User: What chemical problem does this site on the DUF3703 domain-containing protein from Rhodoferax sp. pose for a nanobody?

Target: MTDADRRHIVAWLLKRIDATDGAPQTRWRHLQAAHIAGQPLLAVHATVHLHMLRQAWRDRDPREVAGQLLRLALVPLGHATGRLPIGNSGRSDVSAFSAMAVRPDLAMLLSQAARQAAWPATRQQRGP

Starting nanobody: EVQLVESGGGLVQAGGSLRLSCVASGIGATLDSGAWYRQPPGNERDWVATIAGGKTFYADSVKGRFTVSRDNAKNTLYLQMNSLEPEDTATYYCWDNRRLIWGQGTLVTVSS

The two are predicted to dock like this:
């Protein structure tokens, strides 16, 4: 998976949040998936946390707001030290440094996003 | 395109053992970190075990009975399942954490 693939996956997930007026739970599912996919890329990782912060503010959840501010501060440190825990959802109720099992519903959403985001590239991979 | 293919499923008596394999194939296929999930008949898909960064993690229901491992030279993820119980009956799916893809699944049936 390339860095461009990860950017496309995150963009697809974030676009669906912008297009939805659905329940906060659906928006958080997409944000968590975006964090898992985008975590290896510093700029994308920080962008996802900015979206999480905005959603926490919209939800009027001060605990989550504080947690997202902390996580934004930790993004440069995590990338400088290589401590980027696989499967971390990015929510305030988990440690920023914990590797996690990916919830089945997030894994299904990520698989969908990867398929949709890679559609043009996948079609071109079948050369003569 | 990388594909995951599970194998090793089948019918086994309670108390028995099976070893599942998940082979990553295709151009640039590697299986650096991965996980096993299972879907019991008529139920939701549940997490079983993960191997990532040289560490392994297990669902409480399988600790001590199941072992996940990896052979990087063969791009293969293994799940050794010992002391199988009827409750372990499910379709087992391989998941690639890096590529965000599923395998096709392999059915495990444990008879009492």
């Amino acid at each position: 998976m390339t860095d461009a693939d990860r950017r496309h996956i995150v963009a697809w997930l974030l676009k669906r949040i912008d297009a939805t007026d659905g329940a906060p739970q659906t928006r958080w599912r997409h944000l968590q998936a975006a964090h898992i996919a985008g975590q290896p890329l510093l700029a994308v990782h920080a962008t996802v946390h900015l979206h999480m912060l905005r959603q926490a503010w919209r939800d009027r959840d001060p605990r989550e707001v504080a947690g997202q501010l902390l996580r934004l501060a930790l993004v440069p440190l995590g990338h400088a030290t290589g401590r980027l825990p696989i499967g971390n959802s990015g929510r305030s109720d988990v440690s920023a440094f914990s590797a996690m099992a990916v919830r089945p519903d997030l894994a299904m959403l990520l698989s969908q996003a990867a398929r949709q985001a890679a559609w043009p590239a996948t079609r071109q991979q079948r050369g003569p | 395109e990388v594909q995951l293919v599970e194998s090793g499923g089948g019918l086994v008596q309670a108390g028995g053992s099976l070893r599942l394999s998940c082979v990553a194939s295709g151009i640039g296929a590697t299986l650096d970190s991965g996980a096993w999930y299972r879907q019991p008949p008529g139920n939701e898909r549940d997490w079983v075990a993960t191997i990532a960064g040289g560490k392994t993690f297990y669902a409480d229901s399988v600790k001590g009975r199941f072992t996940v491992s990896r052979d990087n030279a063969k791009n293969t993820l293994y799940l050794q399942m010992n002391s199988l119980e009827p409750e372990d009956t499910a379709t087992y799916y391989c998941w690639d954490n890096r590529r965000l893809i599923w395998g096709q699944g392999t059915l495990v049936t444990v008879s009492s």

Expert: The site is largely nonpolar, with alanines and longer hydrophobic residues spread over helices and loops. It offers few polar side chains to pair with, so a binder must rely mainly on matching its shape. All structures and all gains or losses in binding described here are computed, and none has been checked by experiment. Numbering runs sequentially along each chain, without an antibody scheme, and every mutation is in the binder.

User: In CDR2, T50 grazes target A101 and F57 rests against target A99. What do T50I and F57D do together?

Expert: They are predicted to destabilize the complex greatly, and the design has no reliable pose. Aspartate may be a poor replacement for a ring against nonpolar alanine, but the two effects cannot be separated. The starting design remains the running best.

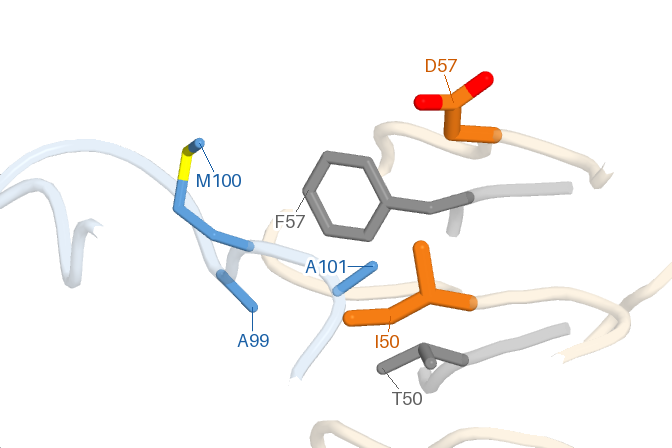
T50I and F57D near target A99, M100 and A101, with old side chains gray, new ones orange and target residues blue. Each close-up shows one of several predicted models, with close polar atoms joined by dashes; the text counts only contacts that most of the models share.

User: What about T50W with R98W? The CDR3 arginine only brushes target M1 and R6.

Expert: A large destabilization is predicted, with no dependable placement, so both are dropped. These lightly touching positions may lack room for tryptophan, though either mutation could be responsible.

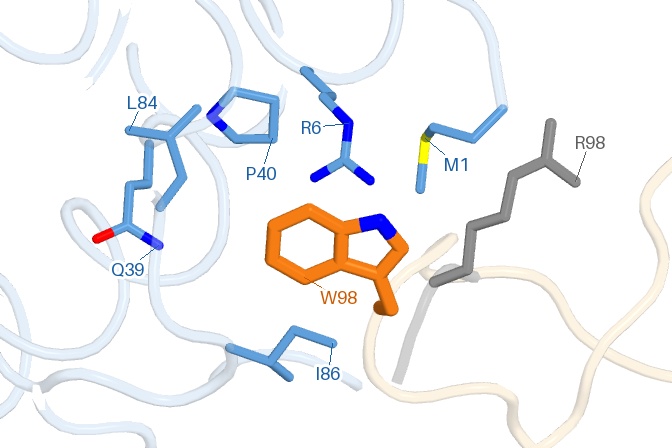
R98W near target M1, R6 and I86.

User: Suppose R98W comes with L100I instead. L100, also in CDR3, lies against target M1 and L110.

Expert: This pair is also predicted to destabilize the complex severely and is discarded. The binding geometry is uncertain. Both designs containing R98W fare badly, but neither isolates it.

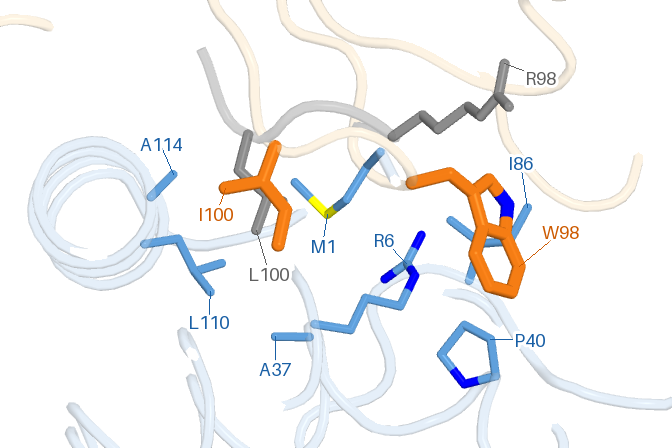
L100I and R98W near target M1, R6, I86 and L110.

User: W95 in CDR3 covers target A107. How does W95I fare?

Expert: On its own, it is predicted to destabilize the complex sharply, so tryptophan stays. No trustworthy pose emerges. A small alanine leaves space on a helix surface that a broad ring can cover, and isoleucine probably covers too little.

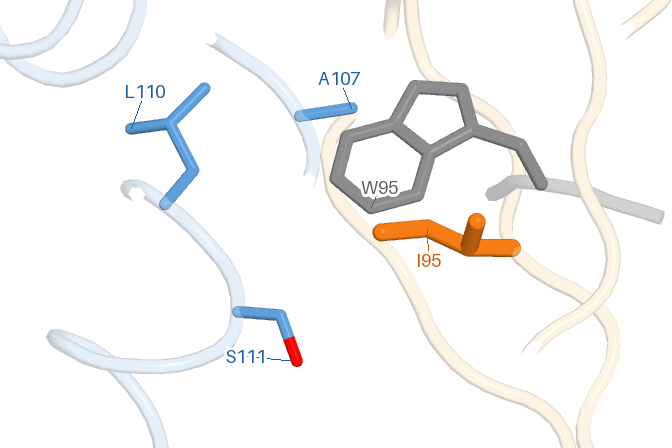
W95I near target A107, L110 and S111.

User: S33 in CDR1 just reaches target I86. What if S33D is combined with L100V, at the leucine touching target M1 and L110?

Expert: The complex is predicted to be far less stable, and neither mutation is kept. Without a credible pose, the cause is open: a charge beside isoleucine, a shorter side chain at binder position 100, or both.

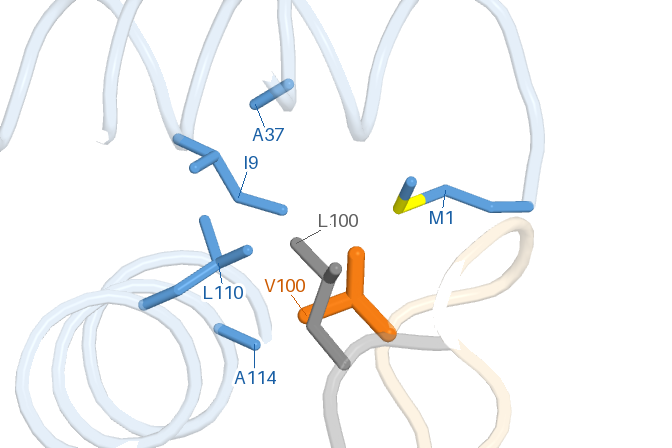
L100V near target M1, I9, A37 and L110.

User: L31 in CDR1 has no lasting contact with the target. What does L31F do?

Expert: It is predicted to leave stability about unchanged. The phenylalanine makes no persistent contact either, so its extra surface presumably has nothing to bury against. The starting design is still the running best.

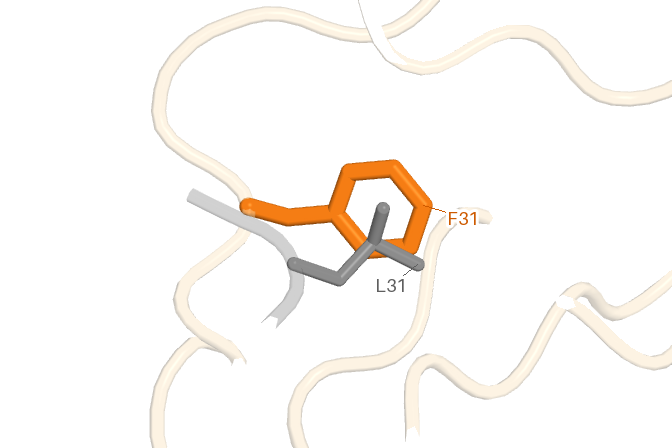
L31F, with no target residue close enough to be drawn.

User: And L100A alone, trimming the side chain that meets target M1 and L110?

Expert: That is predicted to destabilize the complex, and it is set aside. The pose is uncertain, but a methyl group likely cannot replace leucine's hydrophobic contact.

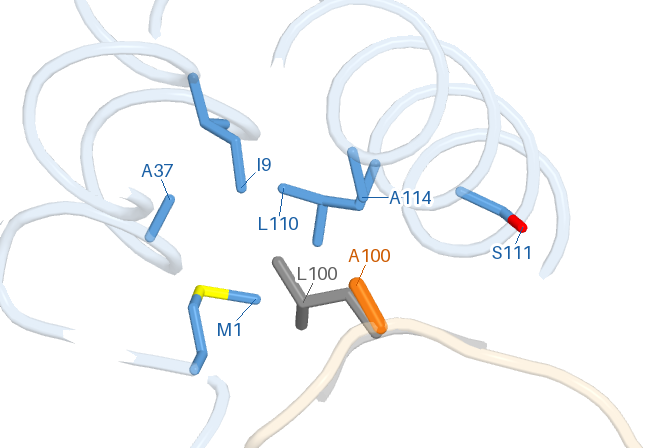
L100A near target M1, I9, A37 and L110.

User: What happens with S33A and L100I, where serine skims target I86 and leucine meets target M1 and L110?

Expert: The pair is predicted to destabilize the complex and is not carried forward. Binder A33 now sits against target I86, while binder I100 touches target M1, A37 and L110. Those contacts look reasonable and do not explain the loss.

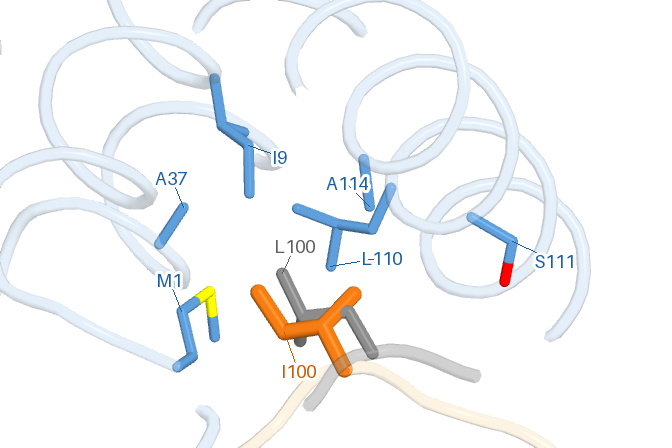
L100I near target M1, A37 and L110.

User: What about S33A with G34A? Beside the serine's light touch on target I86, the CDR1 glycine has no regular target contact.

Expert: Together they are predicted to stabilize the complex, and this design becomes the running best. Binder A33 nestles against target I86, while binder A34 makes no sustained contact. Removing a hydroxyl may suit the nonpolar isoleucine, and replacing glycine may stiffen the backbone. Neither mutation appears alone, so the credit belongs to the pair.

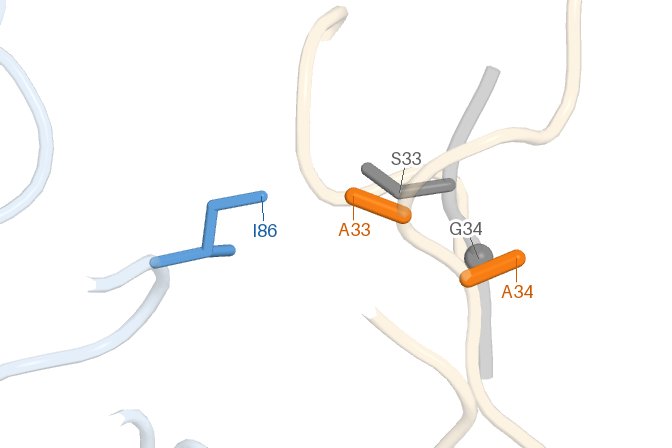
S33A and G34A near target I86.

User: With those alanines in place, binder L100 still contacts target M1 and L110. What does L100E do?

Expert: It is predicted to destabilize the complex heavily, and no convincing pose is found. Burying a carboxylate among nonpolar side chains would cost it its surrounding water with little in return. The running best is unchanged.

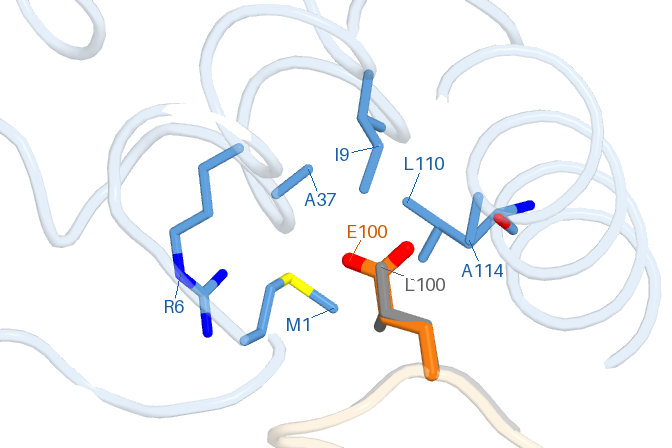
L100E laid onto the earlier design's pose, near target M1, R6, I9 and L110.

User: How about W95P, at the tryptophan over target A107?

Expert: A major destabilization is predicted, again without a reliable geometry, so it is rejected. Like isoleucine, proline lacks the broad ring, which may be the shared cause. It could also distort the backbone at the base of CDR3.

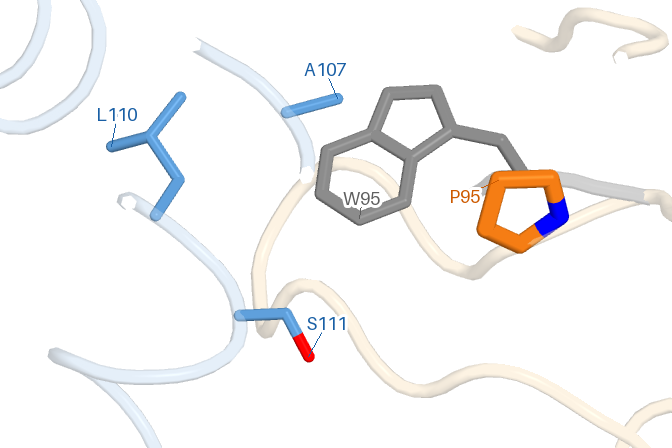
W95P laid onto the earlier design's pose, near target A107, L110 and S111.

User: What does L100A do in this background, where the leucine lies against target M1 and L110?

Expert: Here it is predicted to destabilize the complex greatly, and it is dropped again. The binder's placement is unclear, but the CDR1 alanines apparently cannot make up for the lost hydrophobic bulk.

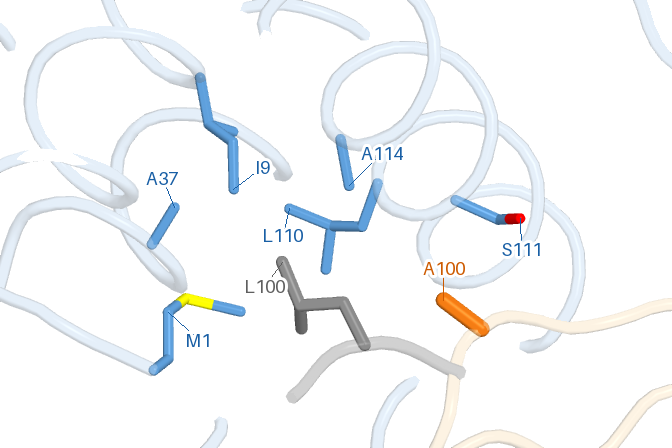
L100A near target M1, A37, L110 and A114.

User: Consider F57W with L100V. The phenylalanine touches target A99, and the leucine target M1 and L110.

Expert: This design is predicted to destabilize the complex by a wide margin and is not retained. It has no dependable pose. Valine may be too short or tryptophan too bulky, but neither is examined alone.

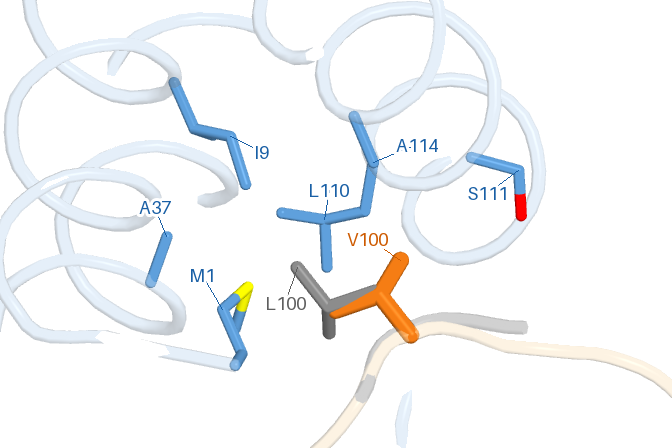
L100V near target M1, I9, A37 and L110.

User: In the running best, the backbone of R98 hydrogen-bonds to target R6, and L100 meets target M1 and L110. What about R98S with L100R?

Expert: The prediction is a strongly destabilized complex with no clear pose, so both are discarded. Serine could in principle keep a backbone bond, whereas arginine would bring charge into a hydrophobic patch. That makes L100R a plausible cause, though it is not isolated.

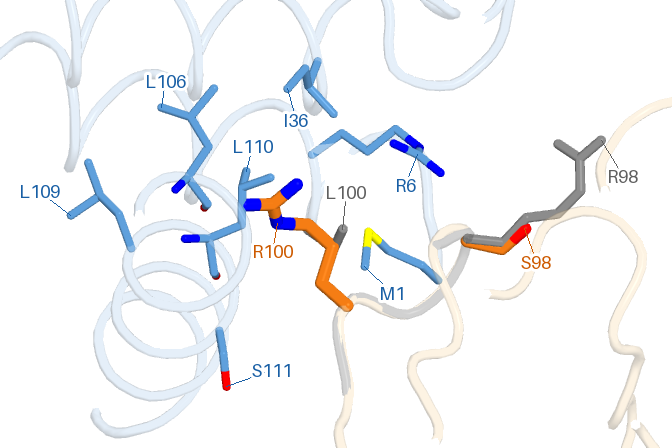
L100R and R98S laid onto the earlier design's pose, near target M1, R6, I36 and L110.

User: What does L100I do by itself to the leucine's fit against target M1 and L110?

Expert: It is predicted to destabilize the complex, so leucine stays. Isoleucine touches the same target residues, and binder W102 even gains a hydrogen bond to target S111, so the contacts do not account for the result. Branching next to the backbone may fit less comfortably here.

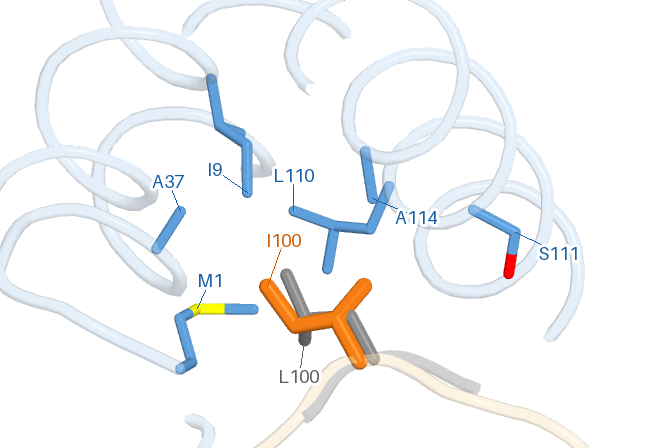
L100I near target M1, L110 and S111.

User: And L100G, removing the side chain that contacts target M1 and L110?

Expert: Glycine is predicted to destabilize the complex severely and is not adopted. No pose can be trusted. As with alanine, hydrophobic contact is probably lost, and the loop may also become floppier.

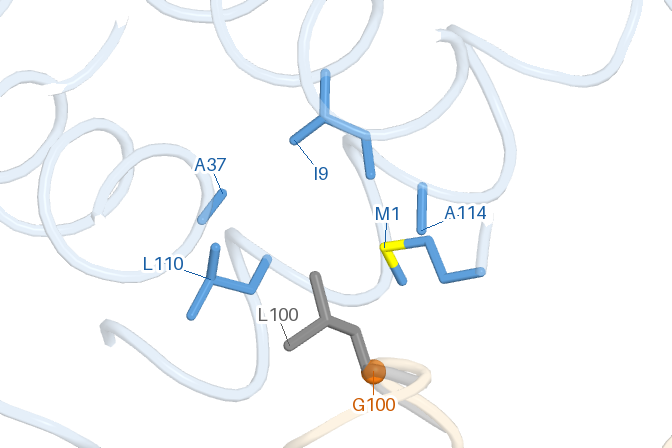
L100G laid onto the earlier design's pose, near target M1, I9, A37 and L110.

User: What about L100F, putting a ring where leucine meets target M1 and L110?

Expert: It is predicted to stabilize the complex and becomes the running best. Binder F100 keeps those contacts, extends to target I9, I36 and A37, and hydrogen-bonds through its backbone to target S111. Binder W95 also gains contact with target L110. The ring seems to fill a hydrophobic pocket that leucine only partly occupies, which fits the losses with smaller or charged residues.

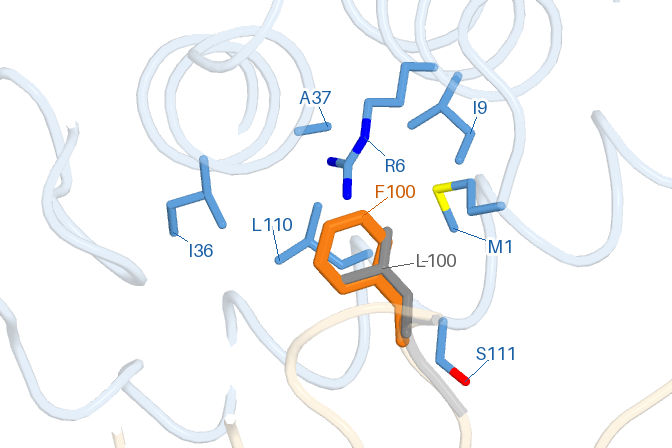
L100F near target M1, I9, I36, A37, L110 and S111.

User: Which design is best overall, and what does this target want from a binder?

Expert: The best carries S33A, G34A and L100F. It is predicted to form a much more stable complex than the starting design, with moderate confidence in the modelled interface.

Final nanobody: EVQLVESGGGLVQAGGSLRLSCVASGIGATLDAAAWYRQPPGNERDWVATIAGGKTFYADSVKGRFTVSRDNAKNTLYLQMNSLEPEDTATYYCWDNRRFIWGQGTLVTVSS

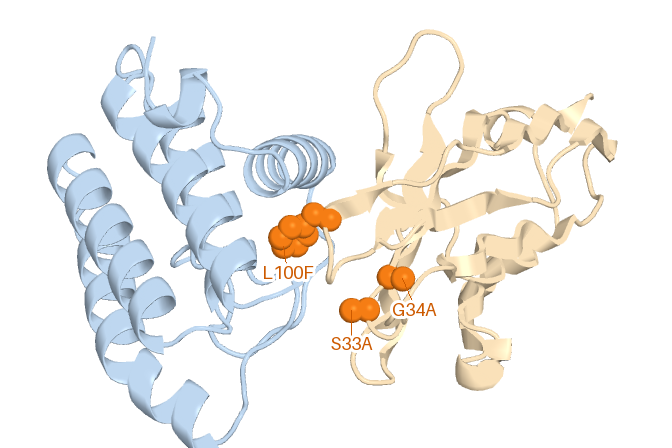
The whole final complex, with the target pale blue, the binder pale orange and side chains that differ from the start as orange spheres.

The predictions favor large, nonpolar side chains at two CDR3 positions: phenylalanine at 100, in the pocket formed by target M1, I9, I36, A37 and L110, and tryptophan at 95, over target A107 and L110. In CDR1 they favor alanines at 33 and 34 as a pair, with binder A33 against target I86.

Other modelled contacts surround these, though their individual value is untested. Binder A52, N97 and R98 also meet target I86, the R98 backbone bonds to target R6, and binder F57 covers target A99. From the framework, Y37 bonds to the backbone of target V102 and touches target P104, W47 covers target A101, and W102 lies on target A107 and M108.

The predictions disfavor small, charged or beta-branched residues at binder position 100, and loss of the tryptophan at 95. Mutations at binder positions 50, 57 and 98 appear only in pairs predicted to destabilize the complex, so they warrant caution. Added bulk away from the interface, as at binder position 31, brings no predicted benefit.